Side chain swaps in a minibinder against Drosophila GH19277

The starting design was a helical minibinder of 72 residues, modelled with its third and fourth helices lying against a helical surface of the Drosophila protein GH19277. All the structures and binding effects described here were predicted by computation, and none was measured.

Target sequence: MSDPRIRYLKKLTNTVLFLLNRQQFHMHQIDVEQDRLKASINRSEANHKKLEHMNLIREYQLLLTECSSQLDKQQKKLYKYLEMHPDLEDVKLYQQADSDSKDSLSTA

Starting binder sequence: SKKKLLKRLKKKFKKAAKKNGISKKKTKAGLKVLESFVEKGKADDLAGIQVTLANKHKFTPREAVAVFDALL

The predicted pose of the binder on its target:
């Protein structure tokens, strides 16, 4: 029978890694759309095309803000859980190494 | 194996696409993106898959997030 505290720690750790990857995606897409907007301006493209890029930047910025807020909440939850269960600190390090293998999926 | 992994990823992708109202045309395009990444040995590059869907196949920001969540 697995320790339910270890199962919950793994869930919290994976949630944090999941939100970090999502945060990186939103930040990347903001940069992409900013470059596209700059190129659109330099090419004197129609206003509706420039507006499309501006709207996407705004949407990704809102998603980034929401994601960053959730990430902060989950990190605090993880740290509080480890504070309540100090015997799990070595388990966290072991689970982090395993999650780093899965997290390599986000390095493109 | 790559075939077993691809089958699992396609099933998860189709389920998320249906749940999020993603068109059949976009869904088929996304499945081809998954095939390409798996064939190149980049099945673990979920961020790259997500970026490709958003930038080359017009997935909205929310659609791209939903797909990433389902594949994770």

On binder helix 3, Gln50, Val51 and Ala54 gathered around the target's Phe25, while Asn55 hydrogen bonded to target Gln29. On helix 4, Pro61 rested against the target's Leu56, Glu59 and Tyr60, and Asp69 formed a salt bridge with target Arg22. Near the end of the binder, Phe68 and Leu72 lay against target Phe18. Each round made one swap in the baseline, meaning the best design up to that point.

Round 1 tried Val51Ser, replacing a valine that touched the target's Phe25 and His28. The binder was predicted to underperform the baseline, and the swap was dropped. No reliable bound arrangement emerged. A small, polar serine probably covers those rings less well than valine's greasy branches.

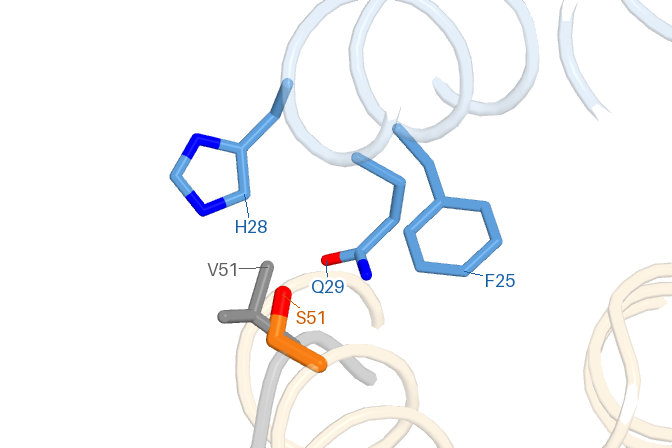
Val51Ser, with the old side chain in gray, the new one in orange, and target Phe25, His28 and Gln29 in blue. Throughout, dashed lines are the polar contacts of just the one model drawn; some don't hold up in repeat predictions, and the text doesn't count them.

Round 2 made Pro61Leu, where the proline met target Leu56, Glu59 and Tyr60. Carrying leucine, the modelled complex appeared less stable than the baseline, so proline stayed. The variant could not be placed with confidence. Both residues are nonpolar, which suggests that proline's compact shape or rigid backbone mattered.

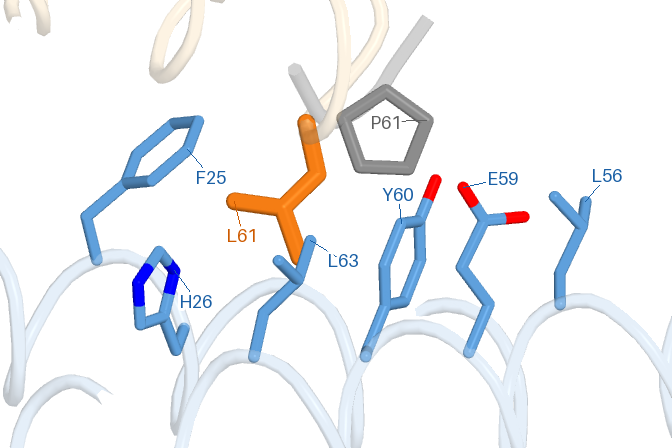
Pro61Leu beside target Leu56, Glu59, Tyr60 and Leu63.

Round 3 brought Gln50Phe to a position that leaned on target Phe25. What the swap did was reduce predicted binding, and it was set aside. Pairing two aromatic rings can be favorable, but here the binder's placement became uncertain. Perhaps a stiff ring could not fit where flexible glutamine had.

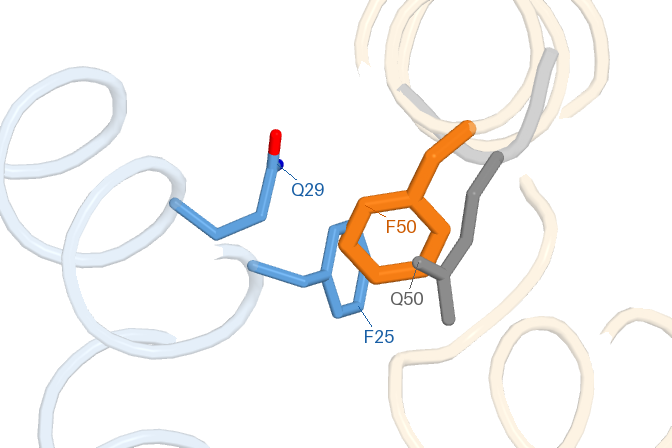
Gln50Phe, overlaid on the earlier design's pose, with target Phe25 and Gln29.

Round 4 tested Arg62Ser on helix 4, where the arginine only grazed target Glu59. Taken alone, the prediction suggested, this variant might well bind less tightly than the baseline, so arginine remained. There was no dependable pose to inspect. Losing a positive charge near an acidic part of the target is a plausible cause.

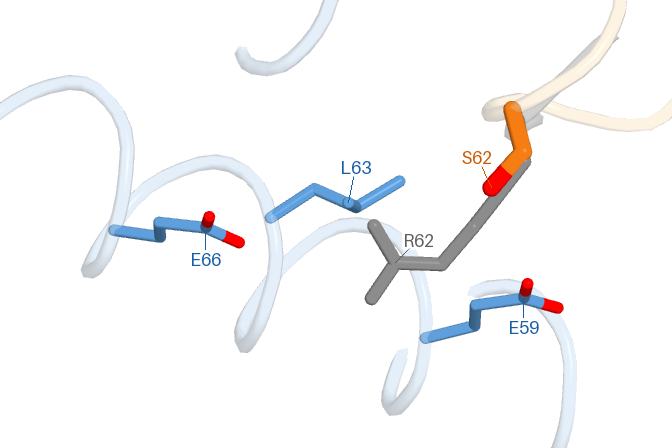
Arg62Ser, overlaid on the earlier design's pose, with target Glu59, Leu63 and Glu66.

Round 5 tried Phe68Met, removing a helix 4 ring that sat against target Phe18 and Asn21. With this swap, binding was predicted to be better, and the variant became the baseline. Methionine itself only brushed target Arg22, but the whole binder shifted. Its Leu46 reached target Phe18, its Gln50 hydrogen bonded to target His26, and its Val65 met target Leu63. In exchange, binder Val51, Asn55 and Ala64 lost their respective contacts with target His28, Gln29 and Phe25. A slimmer, more flexible side chain may have let the helices settle into a better position.

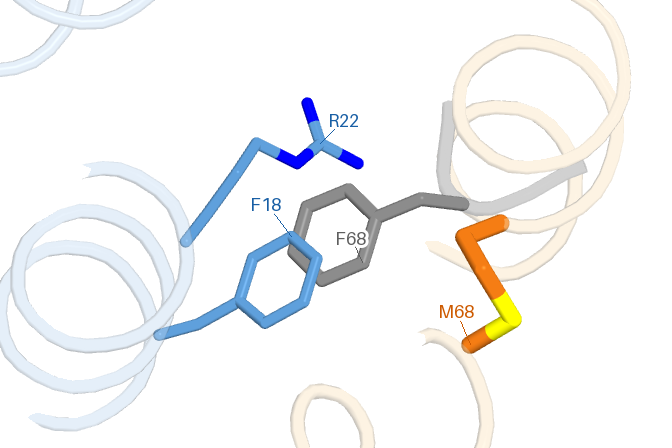
Phe68Met near target Phe18 and Arg22, with the old binder superimposed on the new pose.

Round 6 applied Arg62Ser to the shifted binder, whose arginine now lay against target Leu63 and formed a salt bridge with target Glu66. On assessment, the variant fell short of the baseline in predicted binding and was discarded. It had no well-defined placement. Serine has neither arginine's reach nor its charge, which could explain the result in both settings.

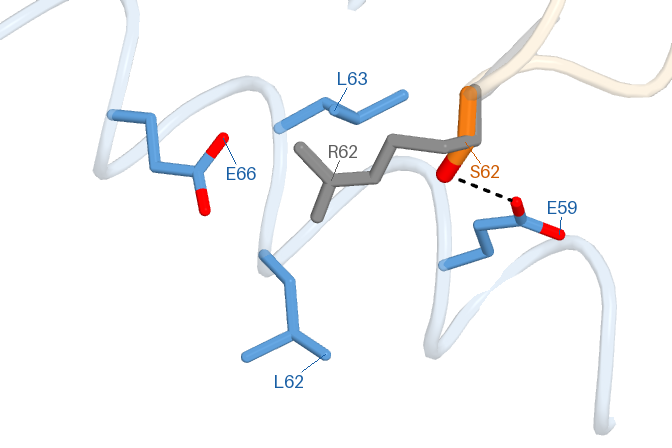
Arg62Ser with target Glu59, Leu62, Leu63 and Glu66.

Round 7 made Leu46Gln on helix 3, where leucine was in contact with target Phe18. With glutamine there, the computed complex looked more stable than the baseline, and the swap was kept alongside Met68. Gln46 nestled against target Phe18 and Arg22, hydrogen bonding to the backbone of the former and to the latter as well, although binder Gln50 lost its bond to target His26. The amide apparently added polar anchoring without sacrificing packing.

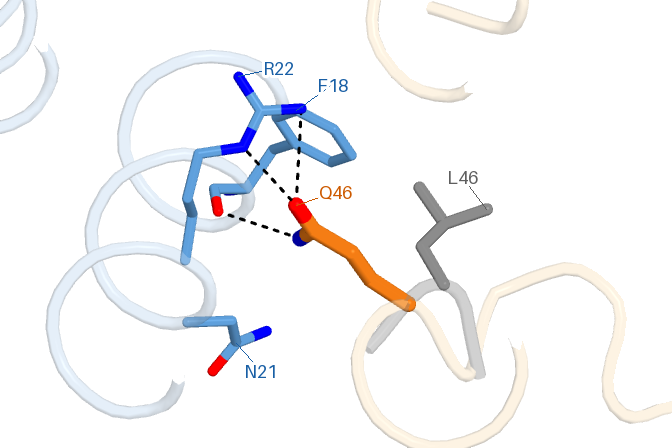
Leu46Gln near target Phe18, Asn21 and Arg22, with the old binder superimposed on the new pose.

Round 8 tested Pro61Trp, with the proline still seated against target Leu56, Glu59 and Tyr60. The effect was to cut predicted binding sharply, and the baseline stood. No convincing pose was found. Tryptophan, the largest side chain, was probably too much for a spot that suited a small ring.

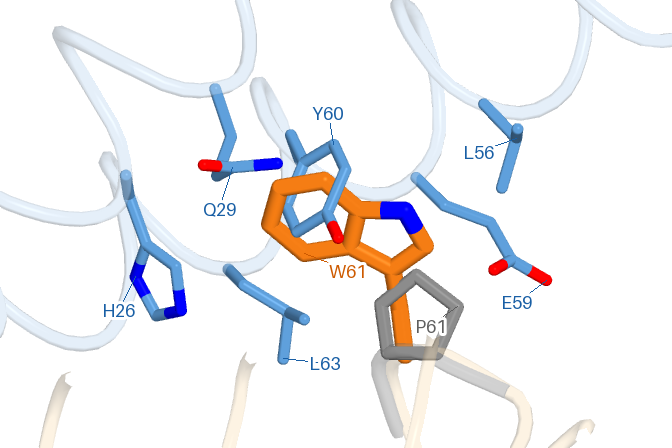
Pro61Trp, overlaid on the earlier design's pose, with target Leu56, Glu59, Tyr60 and Leu63.

Round 9 tried Met68Gln, where methionine lightly touched target Phe18 and Arg22. By the calculation, this variant might well hold the target less tightly than the baseline, so methionine was retained. Glutamine pressed against both residues and hydrogen bonded to Arg22. The binder moved, regaining contacts with target Phe25, His28 and Gln29, but its Gln46 lost the hydrogen bonds to target Phe18 and Arg22. A polar residue at 68 may have competed with Gln46 for the same patch.

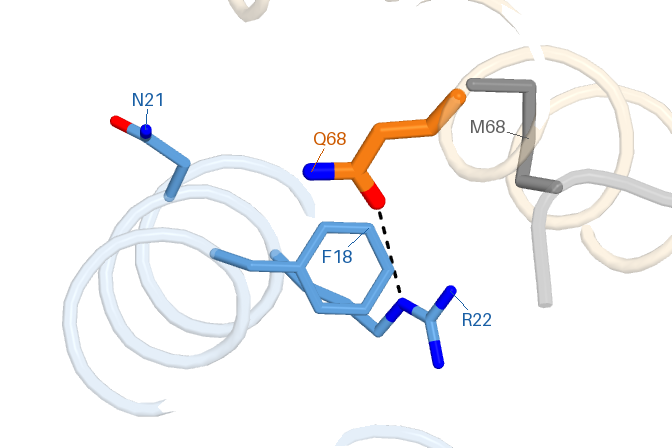
Met68Gln with target Phe18, Asn21 and Arg22.

Round 10 made Ala47Phe on helix 3, where alanine's methyl group touched target Phe25. With phenylalanine in place, binding was expected to be far better, and Phe47 joined Gln46 and Met68 in the baseline. The ring lay against target Gln24, Phe25 and His28, and the residue's backbone hydrogen bonded to target Asn21. Binder Gln46 and Gln50 also engaged Asn21, and binder Ala54 met Phe25, though Gln46 gave up its bond to target Arg22. The ring likely filled space that alanine had left empty.

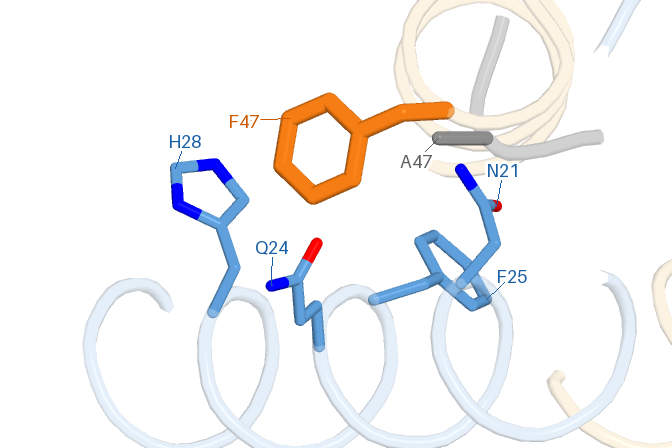
Ala47Phe with target Asn21, Gln24, Phe25 and His28.

Round 11 tested Gln46Met. The glutamine rested on target Phe18 and Asn21, with hydrogen bonds to Asn21 and the Phe18 backbone. The binder was predicted to underperform the baseline by a wide margin, and the swap was rejected. Methionine kept only the packing against Phe18, the pose moved, and binder Phe47 lost hold of target Asn21, Gln24 and His28. Like leucine, methionine lacks the amide that seemed to locate this end of helix 3.

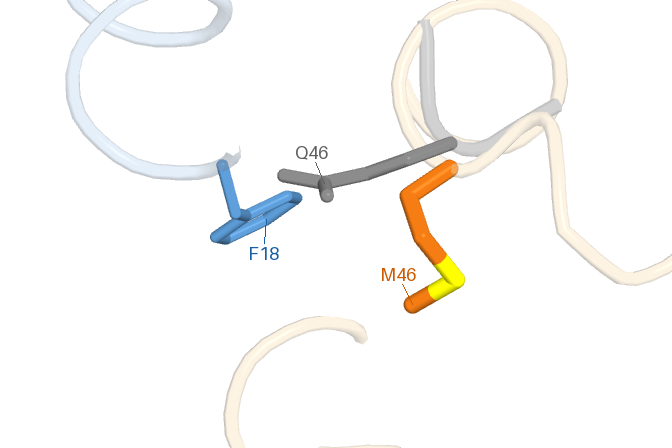
Gln46Met near target Phe18, with the old binder superimposed on the new pose.

Round 12 tried Asn55Ile farther along helix 3, where asparagine by now hydrogen bonded to target Gln29 and Arg36. Carrying isoleucine, the modelled complex appeared far less stable than the baseline, so asparagine stayed. The bound position was left unresolved. Isoleucine's side chain cannot make those bonds, and probably made a poor neighbor for such polar partners.

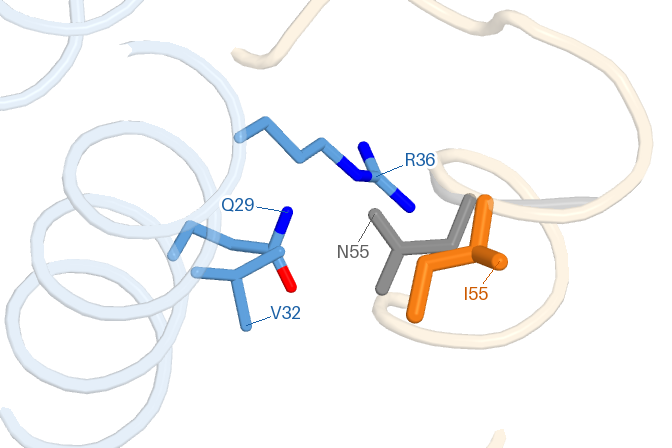
Asn55Ile, overlaid on the earlier design's pose, with target Gln29, Val32 and Arg36.

Round 13 made Asp69Glu, lengthening the helix 4 side chain that paired with target Arg22. What this did was greatly reduce predicted binding, and it was not kept. The salt bridge survived, and glutamate also touched target Phe18. Despite some new packing elsewhere, binder Gln46 stopped packing against Phe18, and binder Phe47 and Val65 lost their backbone hydrogen bonds to target Asn21 and Arg22, respectively. The extra carbon may have nudged neighboring contacts out of line.

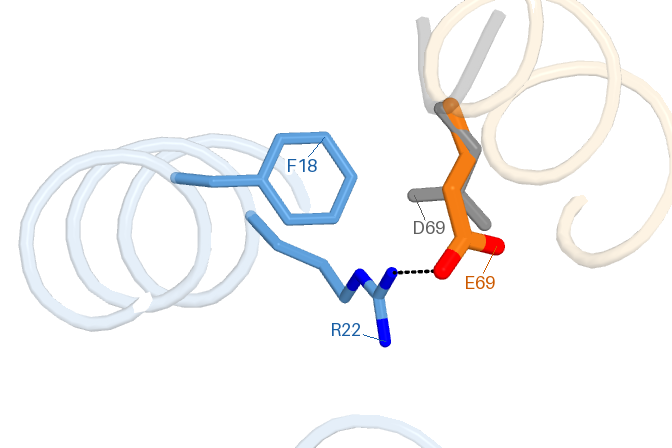
Asp69Glu with target Phe18 and Arg22.

Round 14 put Pro61Leu into the current baseline, where proline still touched target Leu56, Glu59 and Tyr60. On its own, this swap was predicted to leave the binder holding far less tightly, and it was dropped. Again no trustworthy pose appeared. The changes elsewhere had apparently made this site no more welcoming to a larger residue.

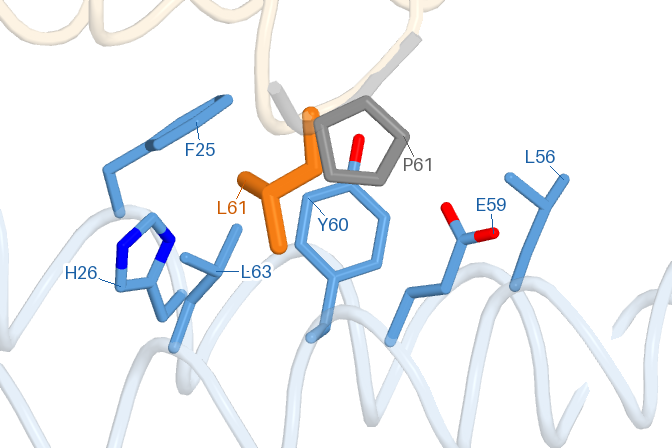
Pro61Leu, overlaid on the earlier design's pose, with target Leu56, Glu59, Tyr60 and Leu63.

Round 15 tested Leu5His on helix 1, where leucine had no lasting contact with the target. With histidine, binding was expected to be comparable, and the baseline was unchanged. The new ring skimmed target Asp103, Leu105 and Ser106, probably too lightly to matter.

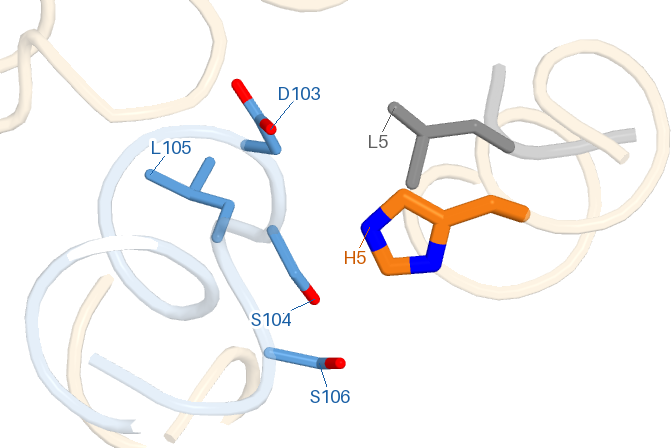
Leu5His with target Asp103, Ser104, Leu105 and Ser106.

Round 16 tried Ala43Asp in the loop before helix 3, where alanine just reached target Leu105. In predicted binding the variant trailed far behind the baseline, so alanine remained. Aspartate found no steady partner, and binder Gln46 and Gln50 lost contacts with target Asn21, while binder Val65 lost its backbone bond to target Arg22. A charge here may have disturbed the loop, though the local contacts do not explain so large an effect.

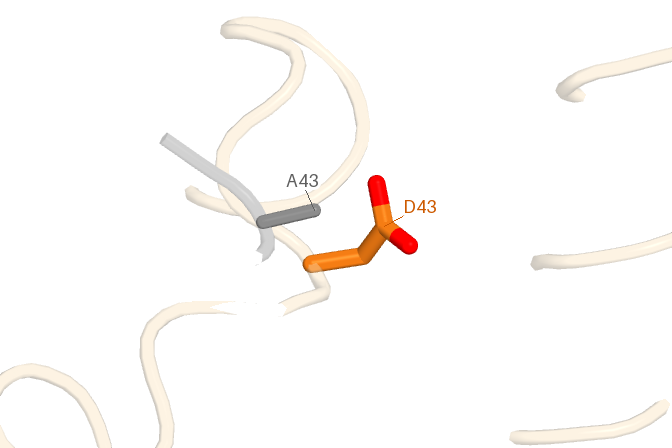
Ala43Asp, with no target residue near enough to be drawn.

Round 17 made Asp44Ser in the same loop, at a residue without a regular target partner. Carrying serine, the computed complex appeared about as stable as the baseline, which was retained. Serine likewise stayed clear of the target, although binder Leu5 picked up a contact with target Asp103. This side chain seemed to contribute little.

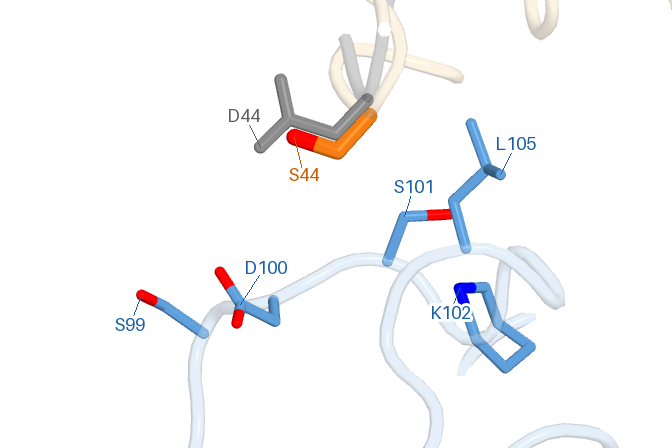
Asp44Ser with target Ser99 through Lys102 and Leu105.

Round 18 tested Arg8Lys on helix 1, where arginine did not consistently touch the target. Taken alone, the variant might well bind less tightly than the baseline, according to the prediction, and it was set aside. Lysine made no steady contact either, while binder Gln50 lost its hydrogen bond to target Asn21. The contacts offer no clear link between the two positions.

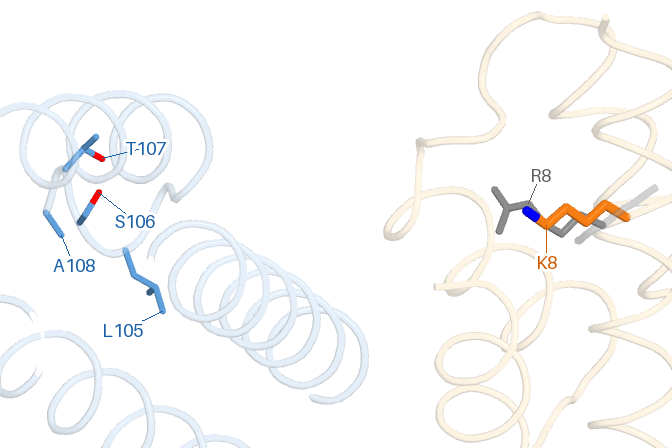
Arg8Lys with target Leu105, Ser106, Thr107 and Ala108.

Round 19 tried Leu72Ile at the binder's tail, where leucine leaned on target Phe18. With this swap, predicted binding was comparable, and the baseline kept its leucine. Isoleucine touched the same ring, suggesting that either branched, nonpolar shape would serve.

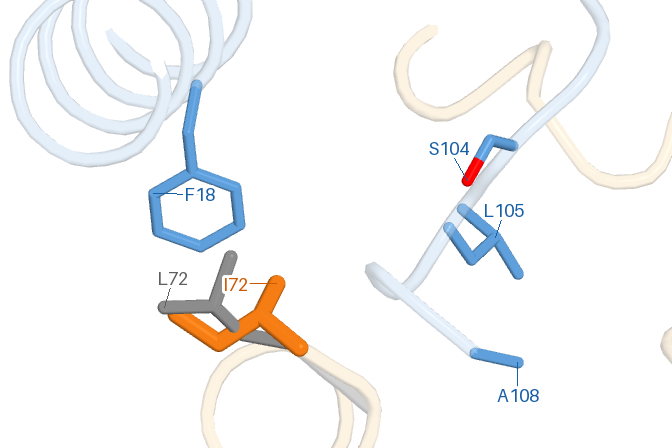
Leu72Ile with target Phe18, Ser104, Leu105 and Ala108.

The best design in the series combined Leu46Gln, Ala47Phe and Phe68Met. It ranked far above the start in predicted binding, and its interface was modelled with confidence.

Final binder sequence: SKKKLLKRLKKKFKKAAKKNGISKKKTKAGLKVLESFVEKGKADDQFGIQVTLANKHKFTPREAVAVMDALL

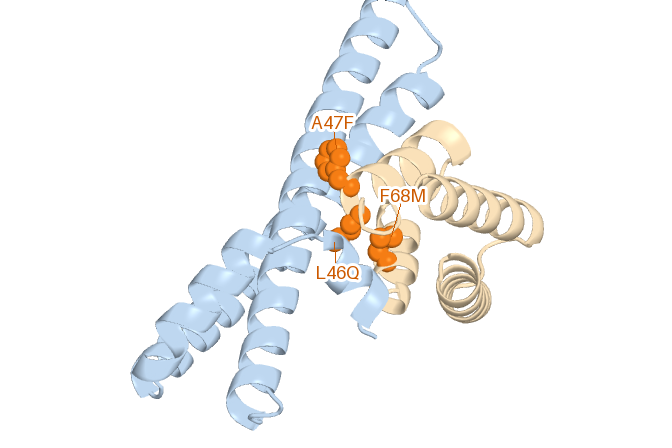
The whole final complex, with the target in pale blue, the binder in pale orange and the side chains that differ from the start as orange spheres.

The predictions favor a binder that covers the target's Phe18 and Phe25 and pairs with the polar groups around them. On binder helix 3, that means an aromatic ring at 47, with Val51 and Ala54 completing the packing around target Phe25. It also means amides: Gln46 for the target's Phe18 backbone and Asn21, Gln50 for that same Asn21, and Asn55 for target Gln29 and Arg36. On helix 4, they favor compact proline at 61, positively charged arginine at 62 and flexible, nonpolar methionine at 68, with Val65 and the short acid Asp69 meeting target Arg22. Either leucine or isoleucine suits position 72.

The same predictions argue against bulk at binder position 61, nonpolar replacements for the amides at 46, 50 and 55, serine at 51 or 62, glutamine at 68 and a longer acid at 69. Away from the main interface, they tolerate the swaps tried at 5 and 44, but disfavor aspartate at 43 and lysine at 8.